The target is a bacterial tRNA (guanine-N(1)-)-methyltransferase, an enzyme that methylates guanine in transfer RNA.

Target sequence: MTIDVLTLFPEMIEQALSHSIPARAQKAGLVDIRAHQLRSWAIDRHGTVDDTPYGGGPGMVMRVDVAHAALSAIDHTHRAHRIMLSPDGDQLDQGLVKELSQKKKLILLCGRYEGFDARIEKYIDQKVSIGPYVLSGGELPALVIIDALTRLIPGVLGNQESLKDETFEDNLSDYPQFTRPEKYRGMTVPEVLLSGHHAEITKWRRSQRQEI

The starting design is a 71-residue minibinder: GSRESVEIAREKLKEKRREIREALRDVRDAIRRGASGEEIRRLTREYKFKIEMYKGFYKFYEELKRDVEAQ

Predicted complex (target, then binder):
Amino acid sequence: MTIDVLTLFPEMIEQALSHSIPARAQKAGLVDIRAHQLRSWAIDRHGTVDDTPYGGGPGMVMRVDVAHAALSAIDHTHRAHRIMLSPDGDQLDQGLVKELSQKKKLILLCGRYEGFDARIEKYIDQKVSIGPYVLSGGELPALVIIDALTRLIPGVLGNQESLKDETFEDNLSDYPQFTRPEKYRGMTVPEVLLSGHHAEITKWRRSQRQEI
Amino acid sequence: GSRESVEIAREKLKEKRREIREALRDVRDAIRRGASGEEIRRLTREYKFKIEMYKGFYKFYEELKRDVEAQ
Repeated sequence: MTIDVLTLFPEMIEQALSHSIPARAQKAGLVDIRAHQLRSWAIDRHGTVDDTPYGGGPGMVMRVDVAHAALSAIDHTHRAHRIMLSPDGDQLDQGLVKELSQKKKLILLCGRYEGFDARIEKYIDQKVSIGPYVLSGGELPALVIIDALTRLIPGVLGNQESLKDETFEDNLSDYPQFTRPEKYRGMTVPEVLLSGHHAEITKWRRSQRQEI
Repeated sequence: GSRESVEIAREKLKEKRREIREALRDVRDAIRRGASGEEIRRLTREYKFKIEMYKGFYKFYEELKRDVEAQ
């Protein structure tokens, strides 16, 4: 699987991916993740990536020619599933994460300012949102997608049974977890968890999730 | 598009050709110093990817040039 991120801030992507599960997945050769500087495809002497909106209004809009040049360079045969991060896109859930994890090649297009010139939509396959709120850019949504995807890649977590349980039950609630010490400032671990009675532990854990 | 944009795009194509040569050199140097198979495969994928980027940007450049010349 390959993931190409188009962004004005590749260092933001690279730093976030240097930790935890995405870093392990890359080191194991299970995913190849590249961050590309959008300004590299500017076609004027000043490296311009944005301009004022036609029709007036506040802020700046990211230029279609720069974004299209970037897409053409990294995916000229349109082999990748091209995602633009946008609050009006399809809302990310575990079902969509599973669908995306089956793609061989992904492109994540990250906007800044007031977003992209609307004509870029001709060159993308899907808009994705991580929720009904506006962010400063698409980089954090892209990182959410990458983190969620890499957990689903076979061999990353080392236990596919664990992945199955997580997929269905993490979306609603986890059961409460306890570890040492057994007693902390007058608070004790539920006795069932100390009993060694596996069937009763399982029953108790299920009861804690269904109450939410 | 403008004539200046076509010239800037042409300059960027030259830069990408240089990047391809550097990526190939990196692969050859890794082989000569006996780098791991994993490192050599990584560098080879980077080299091939830079070639694909050049092809894609060359296509964009040709369309830009055609549009400017049609004016």

The site on the target takes in a strand carrying Arg34 and His36, a short helix and loop from Arg39 to Arg45, and a helix and loop from Asp65 to Thr77. Binder helix 1 lies along target Ser40 to Arg45, while helix 2 covers the strand, Trp41 and the stretch from His68 to His76.

All structures and binding effects described here are predicted by computation, not measured in a laboratory. Each mutant is made from and compared with the template, the best design so far, and substitutions always refer to the binder.

A mutant combining E4N, I8L, E38A and K59Y is expected to reduce affinity sharply. In the template, Glu4 forms a salt bridge with target Arg45, and Ile8 rests on target Ile43 and Asp44. Asparagine cannot supply that charge, but the mutant has no reliable placement and no single cause can be identified.

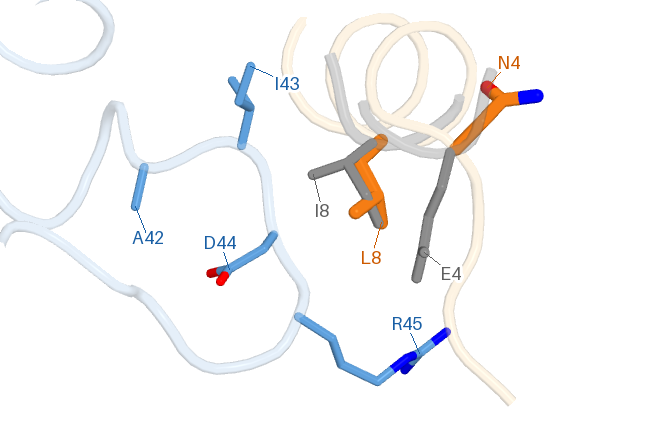
I8L and E4N near target Ile43, Asp44 and Arg45, with old side chains in gray, new ones in orange and target residues in blue. Dashes in these pictures mark polar contacts in a single prediction; the description keeps to bonds found in a majority of the models.

With I8P, E52K, F57L and F60M, predicted binding is much weaker, and the binding mode is uncertain. Proline may disrupt helix 1, while helix 2 gives up the aromatic rings that lay against target Trp41, His68 and Ala69.

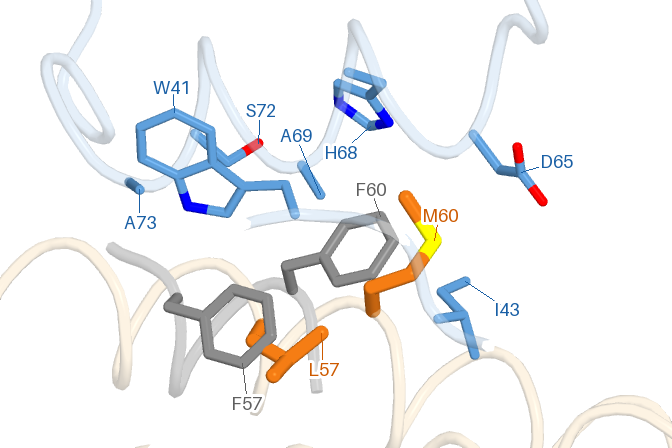
F60M and F57L near target Trp41, His68 and Ala69.

F60W alone is expected to enhance affinity. Phe60 covers target His68 and Ala69, and tryptophan keeps both while also reaching Ile43, Asp65 and Ser72. The larger ring probably fills this partly polar surface more completely. This mutant becomes the template.

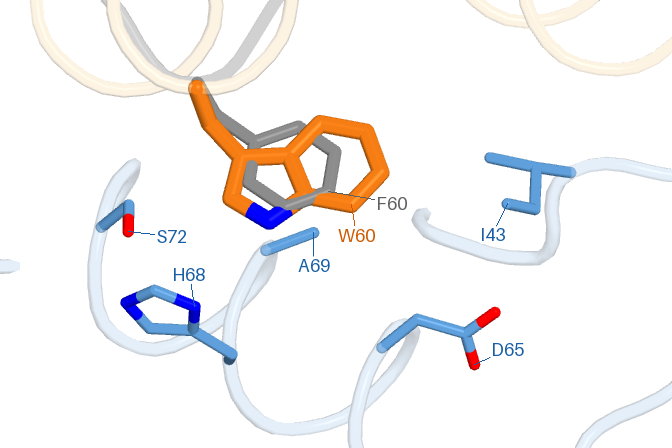
F60W with target Ile43, Asp65, His68, Ala69 and Ser72.

Predicted binding is far weaker for E11D, K12R, E52S and G56M together, with no well-defined complex. Template Lys12 hydrogen-bonds to the backbone of target Ser40 and Ala42, which arginine may fit less well. Gly56 sits close to target Ser72, Ala73 and His76, where methionine may lack room.

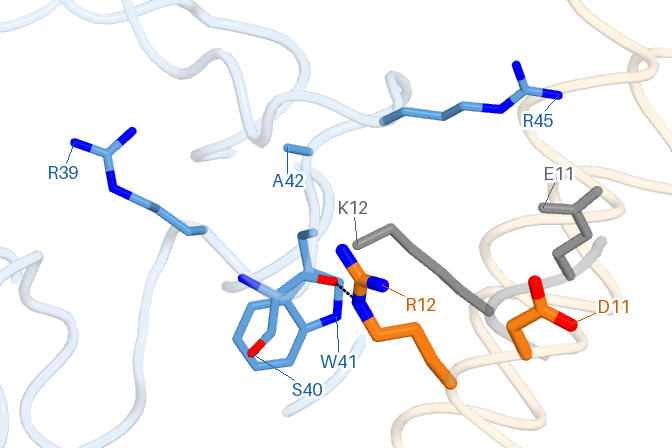
K12R and E11D near target Ser40, Ala42 and Arg45.

K55E is expected to leave affinity about unchanged. Lys55 lies against target His76, which glutamate only grazes, and binder Lys59 takes up that contact. The charge at position 55 seems to matter little, and the template stays.

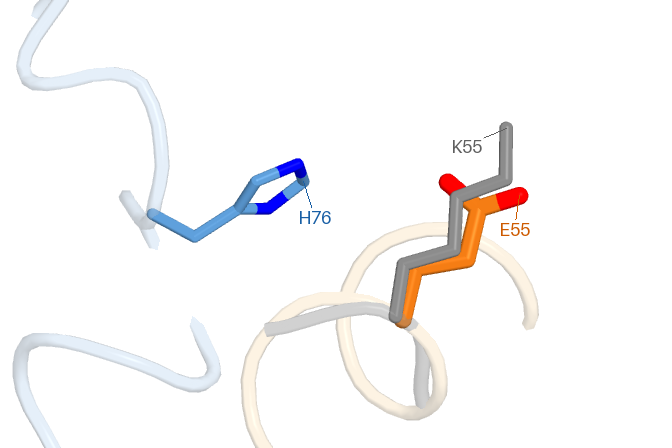
K55E beside target His76.

The combination A9Y, E52Y, M53Q and L64F gives stronger predicted binding. Where Ala9 hardly reached the target, Tyr9 lies on its Trp41 and Ala42 and hydrogen-bonds to the Trp41 backbone. Tyr52, replacing a loosely engaged glutamate, covers target Ile74 to His76 and hydrogen-bonds to His76 and Thr77.

Gln53 keeps methionine's contact with target Ala73 but not Ile74, Phe64 just brushes target Asp65, and the salt bridge from binder Glu4 is lost. The tyrosines, offering both a broad ring and a hydroxyl, plausibly drive the gain, though neither is tested alone. All four substitutions enter the template.

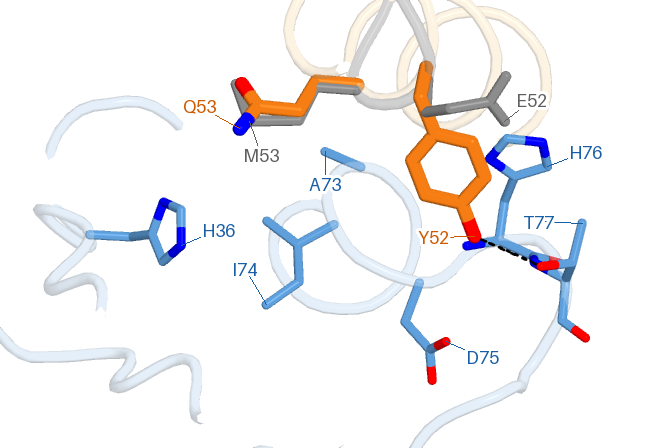
E52Y and M53Q near target Ala73, Ile74, Asp75, His76 and Thr77.

I40L, Y52E, K55L and F57Y together are expected to reduce affinity greatly. The mutant removes the Tyr52 ring from the target's His76 loop and adds a hydroxyl where Phe57 meets target Trp41 and Ala73. Either could be costly, but the new contacts cannot be modelled dependably.

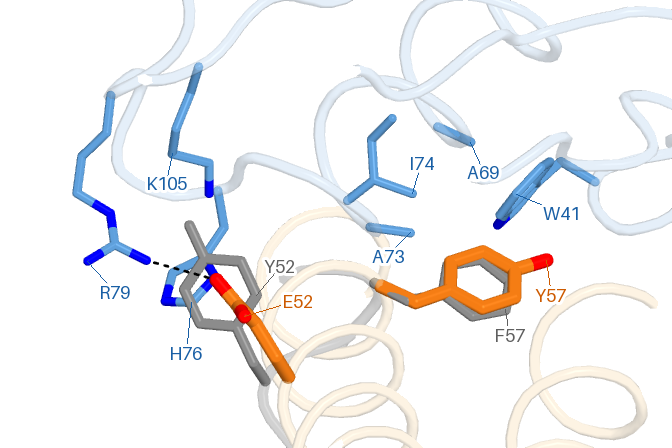
Y52E and F57Y near target Trp41, Ala73, Ile74 and His76.

For S5G, K12Y and K55R, predicted binding is much weaker. Gly5 loses serine's hydrogen bond to the target Ile43 backbone and may loosen helix 1. Tyr12 trades lysine's bond to the target Ser40 backbone for bonds to Ala42 and Asp44 and contact with Trp41, which apparently do not compensate. Arg55 remains as peripheral as lysine.

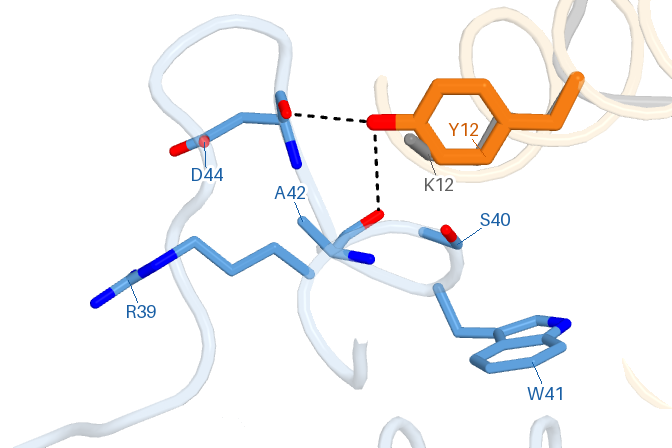
K12Y with target Ser40, Trp41, Ala42 and Asp44.

A mutant carrying I8F, Y9A and W60F is expected to reduce affinity. Phe8 meets the same target residues as isoleucine, but Ala9 gives up tyrosine's hold on target Trp41 and Ala42. Phe60 loses target Ser72 and a hydrogen bond that tryptophan makes to His68 in this template, consistent with the earlier preference for tryptophan.

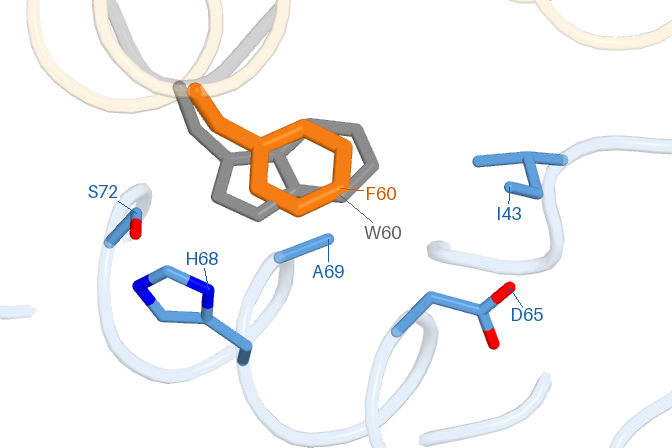
W60F with target Asp65, His68, Ala69 and Ser72.

Predicted binding is essentially the same with Q53I. Isoleucine adds target Ile74 to glutamine's contact with Ala73, so extra nonpolar contact here seems to offer little. The template keeps Gln53.

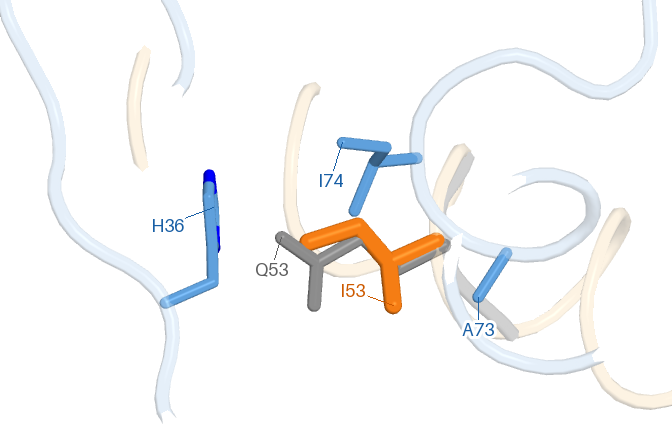
Q53I near target His36, Ala73 and Ile74.

E11P by itself is expected to reduce affinity severely. It removes the salt bridge that Glu11 makes with target Arg45 in the current template, and binder Ser5 and Lys12 lose their hydrogen bonds to the target backbone as well. Proline lacks the amide hydrogen a helix needs, so distortion of helix 1 is a likely reason for the wider damage.

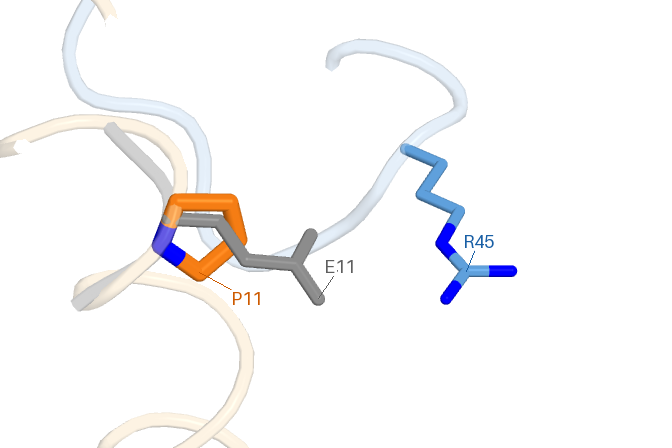
E11P beside target Arg45.

With Y9A, L43A, F49S and Y52E, predicted binding is weaker. Ala9 and Glu52 make only glancing contacts where the tyrosines gripped the target's Trp41 region and His76 loop, which probably explains the decline. Ser49 exchanges phenylalanine's packing on target Arg34 and His36 for a hydrogen bond to Arg34. Binder position 43 is outside the interface.

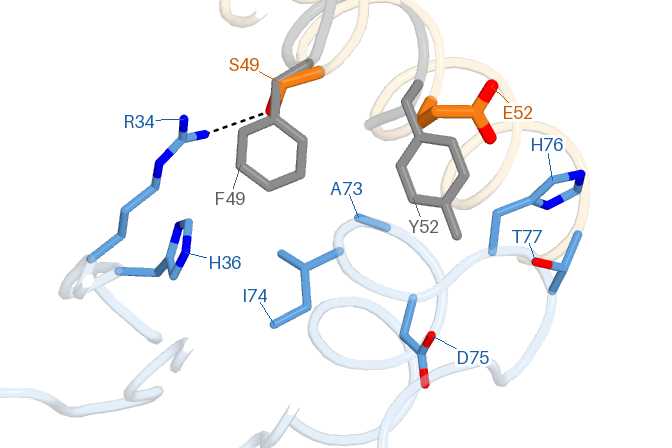
Y52E and F49S near target Arg34, His36, His76 and Thr77.

Combining F49Y, G56D and F64L is expected to reduce affinity steeply, and the binder's position becomes uncertain. Tyr49 adds a hydroxyl near target Arg34 and His36, and Leu64 restores the starting residue. Asp56 is a plausible culprit, since it puts bulk and charge where glycine approaches the target helix, although Gly56 is never changed alone.

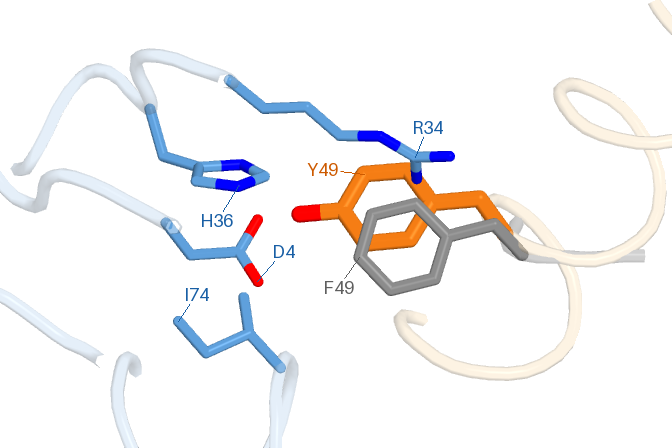
F49Y, overlaid on the template's pose, near target Arg34, His36 and Ile74.

Predicted binding is far weaker when I8R, K12N, Q53G and F57Y are combined. Arg8 loses most of isoleucine's packing on target Ile43 to Arg45, perhaps repelled by Arg45, and Asn12 bonds to the target backbone at Ala42 instead of Ser40. Gly53 hardly meets target Ala73, while Tyr57 keeps Trp41 but shifts from Ala73 to Ala69. Binder Ser5 and Tyr9 also lose their hydrogen bonds, suggesting that helix 1 is poorly seated.

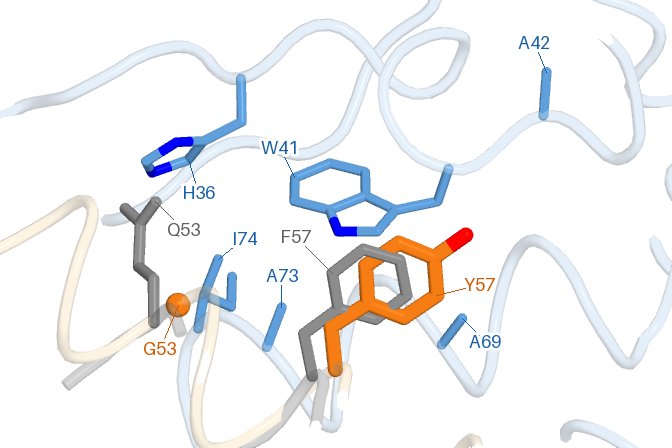
F57Y and Q53G near target Trp41, Ala69 and Ala73.

The mutant with I8V, F49D and K55E is expected to enhance affinity. Val8 lets go of target Ile43 but keeps Asp44 and Arg45, and Glu55 stays peripheral. Asp49 replaces phenylalanine's packing with a salt bridge to target Arg34, while binder Tyr52 gains a backbone hydrogen bond to target His76 and loses contact with Ile74. The new charge pair is a likely contributor, but it is not isolated. All three substitutions are kept.

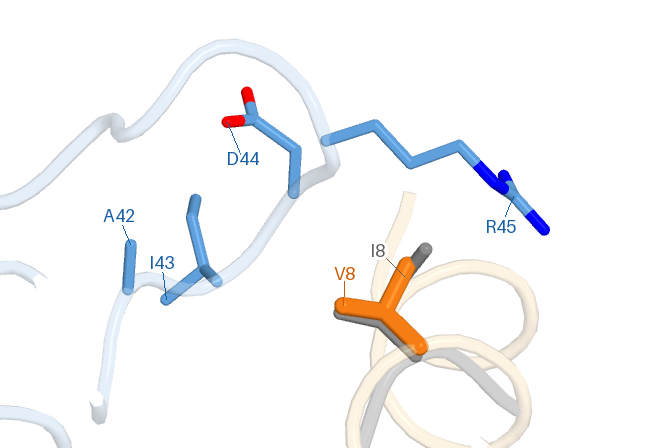
I8V near target Ile43, Asp44 and Arg45.

This mutant is the best design overall, with a confidently modelled interface and much stronger predicted binding than the start. It carries I8V, A9Y, F49D, E52Y, M53Q, K55E, F60W and L64F.

Final sequence: GSRESVEVYREKLKEKRREIREALRDVRDAIRRGASGEEIRRLTREYKDKIYQYEGFYKWYEEFKRDVEAQ

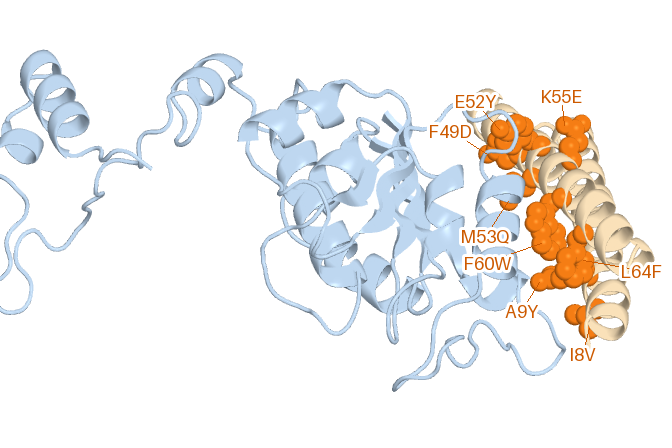
The final complex, with the target in pale blue, the binder in pale orange and side chains that differ from the start as orange spheres.

The predictions favor aromatic anchors on the binder: Trp60 over target Asp65 to Ser72, Tyr9 and Phe57 at target Trp41, and Tyr52 on the His76 loop. Of these, only Trp60 is supported by a single substitution. Around them, the favored design pairs acidic side chains with the target's arginines, Glu4 and Glu11 with Arg45 and Asp49 with Arg34. Binder Ser5 and Lys12 hydrogen-bond to the target backbone, with a compact, nonpolar Val8 between them.

Binder positions 53 and 55 appear tolerant of the single changes tried. The predictions argue against proline in helix 1 and, less firmly because the evidence comes from combined substitutions, against enlarging Gly56, replacing Lys12 or Phe57, or removing the tyrosines at 9 and 52.